Scientist: The target is a DinB family protein from a Chloroflexota bacterium: MPYDEPADLIASAEATIDTIALLLGDISEEVGDTPGAWSIAQILNHLLDTERRYFARVRRLRTESQPQMKVMPDADVTRLTALQAWKLFYKLRQRHIRLLRSLKPGEWRRSGTLSPIGKVTIAGIIRHMSAHDAAHTAQIARRLSGRPG

The starting nanobody, numbered sequentially along its chain, is: QVQLVESGGGLVQAGDSLRLSCAASGRSISTYIMAWFRQAPGKEREFVAAIDASGRDPYYADSVRGRFTISKDNAKNTVNLRMNSLKSEDTAIYYCAADSFNDLFRIVYPKAYDYWGQGTQVTVSS

Colleague: All the structures and binding effects here come from computation, not measurement.

Scientist: Does R to K at binder position 56, in CDR2, favour binding or disfavour it?

Colleague: It strongly disfavours it, by prediction. The binder's R56 forms a salt bridge with the target's D4, despite lying near the like-charged target R127. Lysine keeps the charge but yields no reliable pose, so arginine's reach or broad charged tip may matter. The starting design remains the parent, which only an improvement replaces.

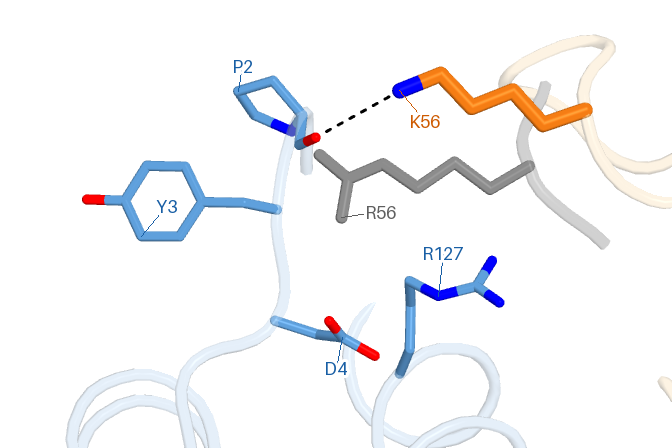
R to K at binder position 56 near target D4 and R127, with the old side chain gray, the new one orange and target residues blue. Throughout, dashed lines are the polar contacts of just the one model drawn; the discussion ignores those that don't recur across predictions.

Scientist: Is D to Y at position 57 a neutral change as far as binding goes?

Colleague: No, it's predicted to be very detrimental. This CDR2 aspartate pairs with R127 on a target helix. With tyrosine the placement becomes uncertain, plausibly because a bulky, uncharged ring can't supply that salt bridge.

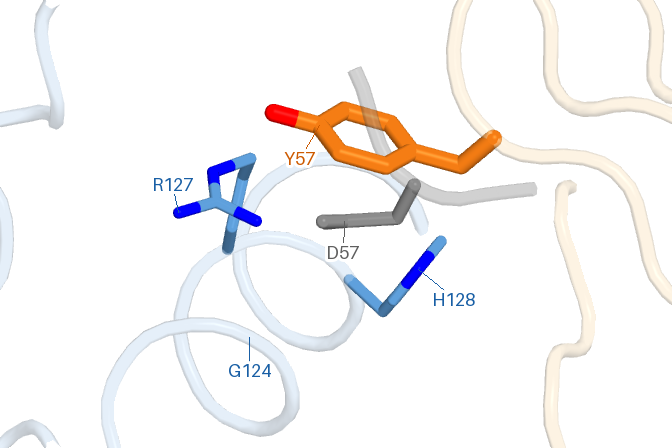
D to Y at position 57, with target G124, R127 and H128.

Scientist: What consequence does F to L at position 101, in CDR3, have for binding?

Colleague: Predicted binding becomes weaker. The binder's F101 rests against A135, H136 and Q139 on a target helix. Branched leucine may fit there less well, but without a trustworthy pose that is only an inference.

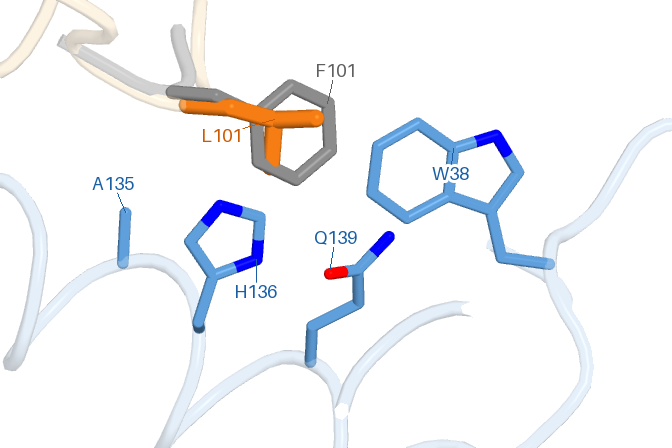
F to L at position 101, with target A135, H136 and Q139.

Scientist: Does N to G next door, at position 102, help or hurt?

Colleague: It's expected to hurt badly. The asparagine sits against the target's A131 and H132, and the glycine design has no dependable pose. Removing the side chain probably sacrifices that fit and loosens CDR3.

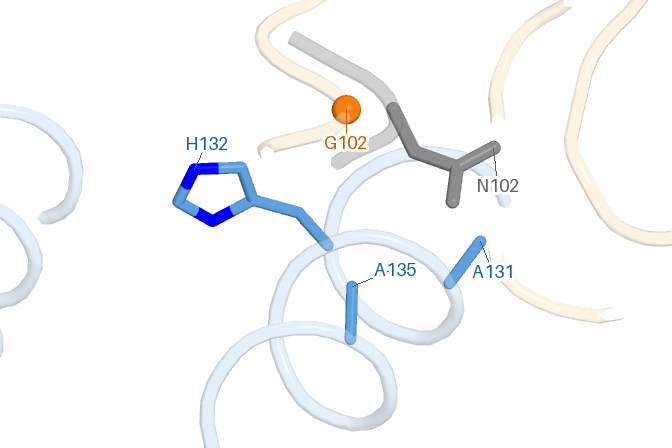
N to G at position 102, with target A131, H132 and A135.

Scientist: Is D to Q at position 103 neutral?

Colleague: No, the predicted loss is large. This CDR3 aspartate only grazes the target's H46, T50 and H132, yet the longer, uncharged glutamine leaves the complex poorly defined. Such light contacts don't explain the loss.

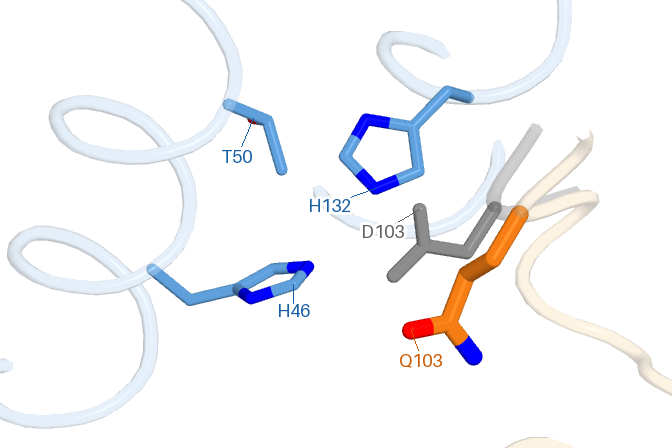
D to Q at position 103, with target H46, T50 and H132.

Scientist: What does D to N at position 52, in CDR2, do to binding?

Colleague: Binding weakens in the model. Asparagine presses against the target's H128, which aspartate only brushes, but the binder's F105 loses target R57 and the binder's R106 stops packing against target D74. The negative charge may be useful so near the target's R127.

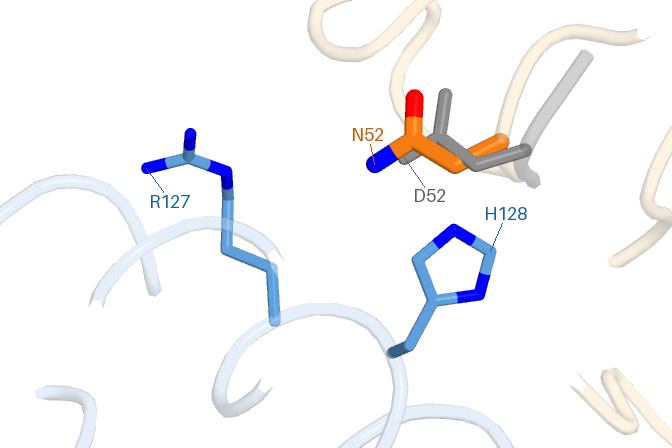
D to N at position 52, with target R127 and H128.

Scientist: Does A to K at position 53 favour binding or disfavour it?

Colleague: The prediction heavily disfavours it. This CDR2 alanine has no consistent contact with the target, and the lysine design can't be placed reliably. A long, charged side chain may not fit, though no contact establishes that.

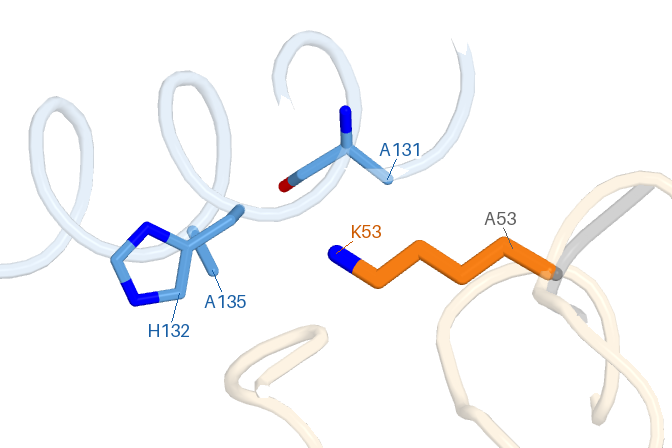
A to K at position 53, laid onto the parent's pose, with target A131, H132 and A135.

Scientist: Is Y to R at position 59, also in CDR2, a neutral change?

Colleague: No, it's predicted to be beneficial. Tyrosine lies against the target's I117 and H128 and hydrogen-bonds to the histidine. Arginine keeps the I117 packing and hydrogen-bonds to the backbone of target I117 and K119. Its long reach and hydrogen-bond donors likely suit that strand's carbonyls. Meanwhile the binder's D57 trades its salt bridge with target R127 for a hydrogen bond to target H128. This design becomes the parent.

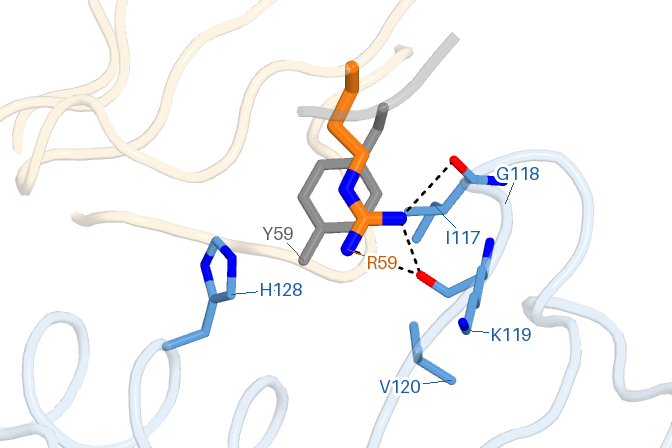
Y to R at position 59, with target I117, K119 and H128.

Scientist: What consequence does F to L at position 105 have?

Colleague: Computed binding becomes much weaker. This CDR3 ring spans the target's R53, Y54, R57 and L114. Leucine retains only R53 and Y54, although the binder's D103 gains packing against target H132. The site seems to need a larger hydrophobic surface.

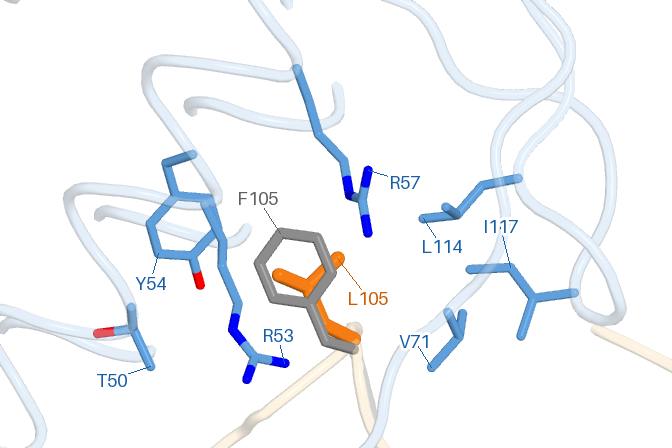
F to L at position 105, with target R53, Y54, R57 and L114.

Scientist: Does F to D at position 101 favour binding?

Colleague: It disfavours it, according to the model. Aspartate hydrogen-bonds to the target's H132 and H136 and still lies against H136, but gives up A135 and Q139. Elsewhere, binder D52 gains a salt bridge with target R127, and binder Y109 packs against target V71. The new bonds may not repay the cost of stripping water from a short, charged side chain.

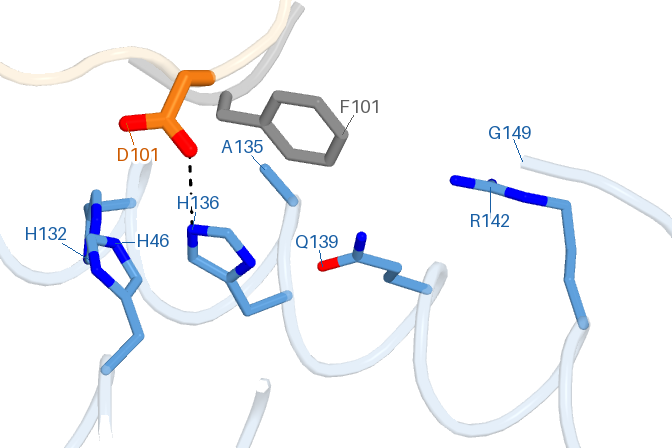
F to D at position 101, with target H132, A135, H136 and Q139.

Scientist: Is I to G at position 107 neutral for binding?

Colleague: No, it's expected to be highly detrimental. This CDR3 isoleucine makes a hydrophobic contact with the target's I117. Glycine has no side chain to offer and adds flexibility, either of which could explain why no clear pose emerges.

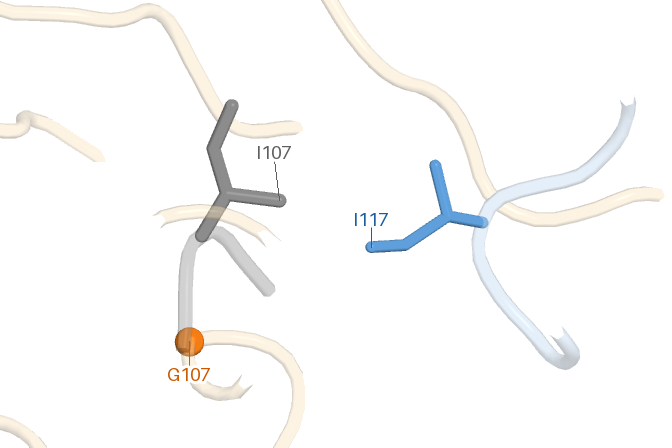
I to G at position 107, with target I117.

Scientist: How does Y to G at position 109 affect binding?

Colleague: Predicted binding falls sharply, and the pose becomes doubtful. In the parent this tyrosine only skims the target's V71 and P116, too little to account for that. It may help hold CDR3 in shape.

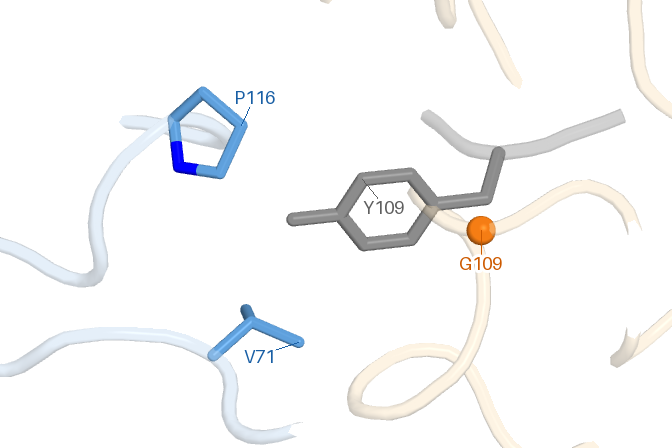
Y to G at position 109, with target V71 and P116.

Scientist: Does L to F at position 104, in CDR3, favour binding or disfavour it?

Colleague: It strongly favours it, by prediction. Leucine touches the target's I117 and H128, whereas phenylalanine packs against H128 alone. Around it, binder D57 gains packing with target H128, and binder D103 with target H132. Binder F105 shifts from target R53 and R57 to I125, and binder R59 stops packing against target I117. The flat ring may suit the histidine and seat the loops better against the helices. This is the new parent, with R59 retained.

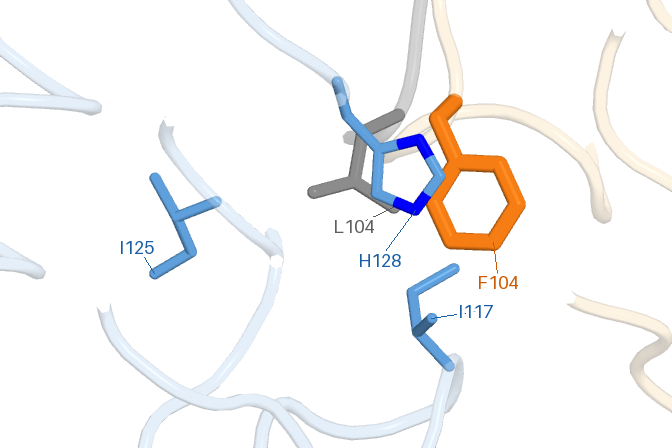
L to F at position 104, with target I117, I125 and H128.

Scientist: Is N to D at position 102 a neutral change?

Colleague: No, it's very detrimental in the model. Aspartate keeps asparagine's contact with target A131 and adds packing and a hydrogen bond to target H128. However, binder D52 loses its packing against that histidine, and binder D57 its hydrogen bond. Another acid may disrupt that arrangement, and new packing by the binder's R59, F104 and F105 doesn't compensate.

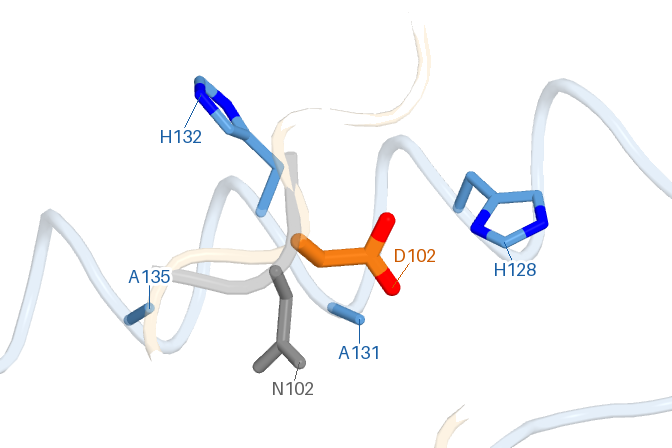
N to D at position 102, with target H128 and A131.

Scientist: What consequence does D to R at position 52 have?

Colleague: Expected binding becomes far weaker. The parent's aspartate now nestles against the target's H128, and arginine gives no convincing pose. Bulk and a positive charge near target R127 are plausible causes. As with asparagine, giving up the acid appears costly.

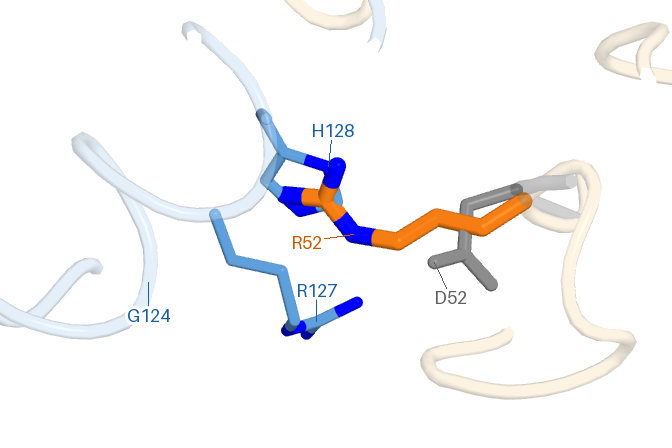
D to R at position 52, laid onto the parent's pose, with target R127 and H128.

Scientist: On this parent, does N to G at position 102 help or hurt?

Colleague: It again hurts badly, by prediction. Glycine loses the contact with target A131 and hardly reaches target H128 and H132, though binder R59 regains packing against target I117. Together with the aspartate result, this suggests a need for a small, uncharged side chain.

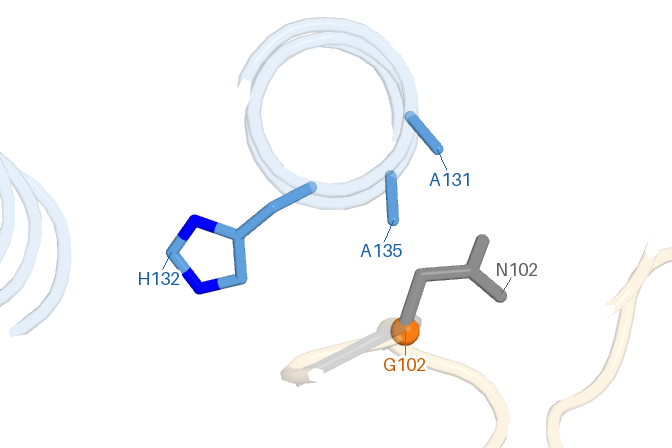
N to G at position 102, with target A131, H132 and A135.

Scientist: Is F to K at position 101 neutral as far as binding goes?

Colleague: Yes, about neutral in the model, so the parent stays. Lysine keeps the contact with target H136 but loses A135 and Q139. A ring therefore doesn't seem essential here. Lysine's length may serve where leucine and aspartate fall short, although those mutations were made on earlier parents.

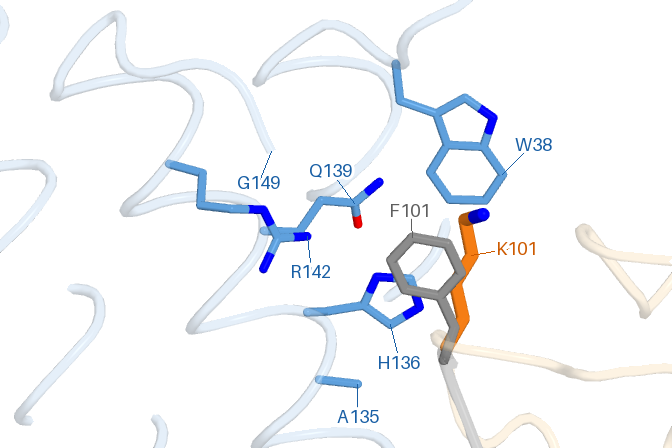
F to K at position 101, with target A135, H136 and Q139.

Scientist: Which design is best overall?

Colleague: The one carrying Y to R at position 59 and L to F at position 104. It is predicted to bind far better than the start, with a confidently modelled interface: QVQLVESGGGLVQAGDSLRLSCAASGRSISTYIMAWFRQAPGKEREFVAAIDASGRDPRYADSVRGRFTISKDNAKNTVNLRMNSLKSEDTAIYYCAADSFNDFFRIVYPKAYDYWGQGTQVTVSS

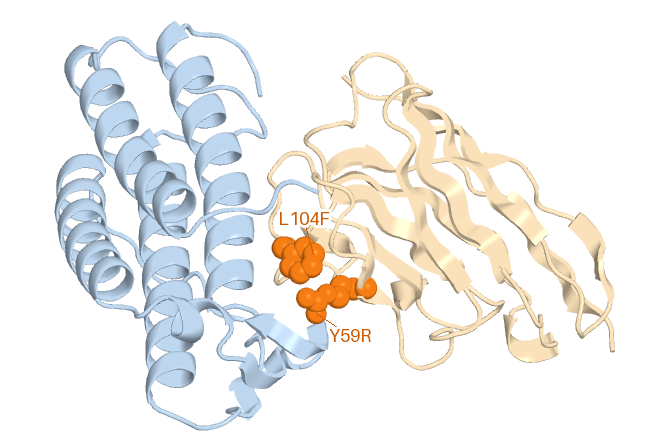
The whole final complex, with the target pale blue, the binder pale orange and side chains that differ from the start as orange spheres.

Scientist: So what does this target want from a binder?

Colleague: The predictions favour surrounding the target's H128 with the binder's D52, D57, F104 and F105. Aromatic rings beat leucine at 104 and 105, and F105 also covers target Y54, L114 and I125.

In CDR2, they favour arginine at 56 for target D4, arginine at 59 for the backbone of target I117 and K119, and aspartates at 52 and 57. The latter pairs with target R127 in the final model. In CDR3, they favour hydrophobic I107 against target I117, N102 against target A131 and D103 against target H132. Position 101 accepts phenylalanine or lysine against target H136.

They argue against glycine at 102, 107 or 109, lysine at 53 or 56, leucine or aspartate at 101, aspartate at 102, and removing the acids at 52, 57 or 103. Even conservative mutations, or those at lightly touching positions, can cost a great deal of predicted binding.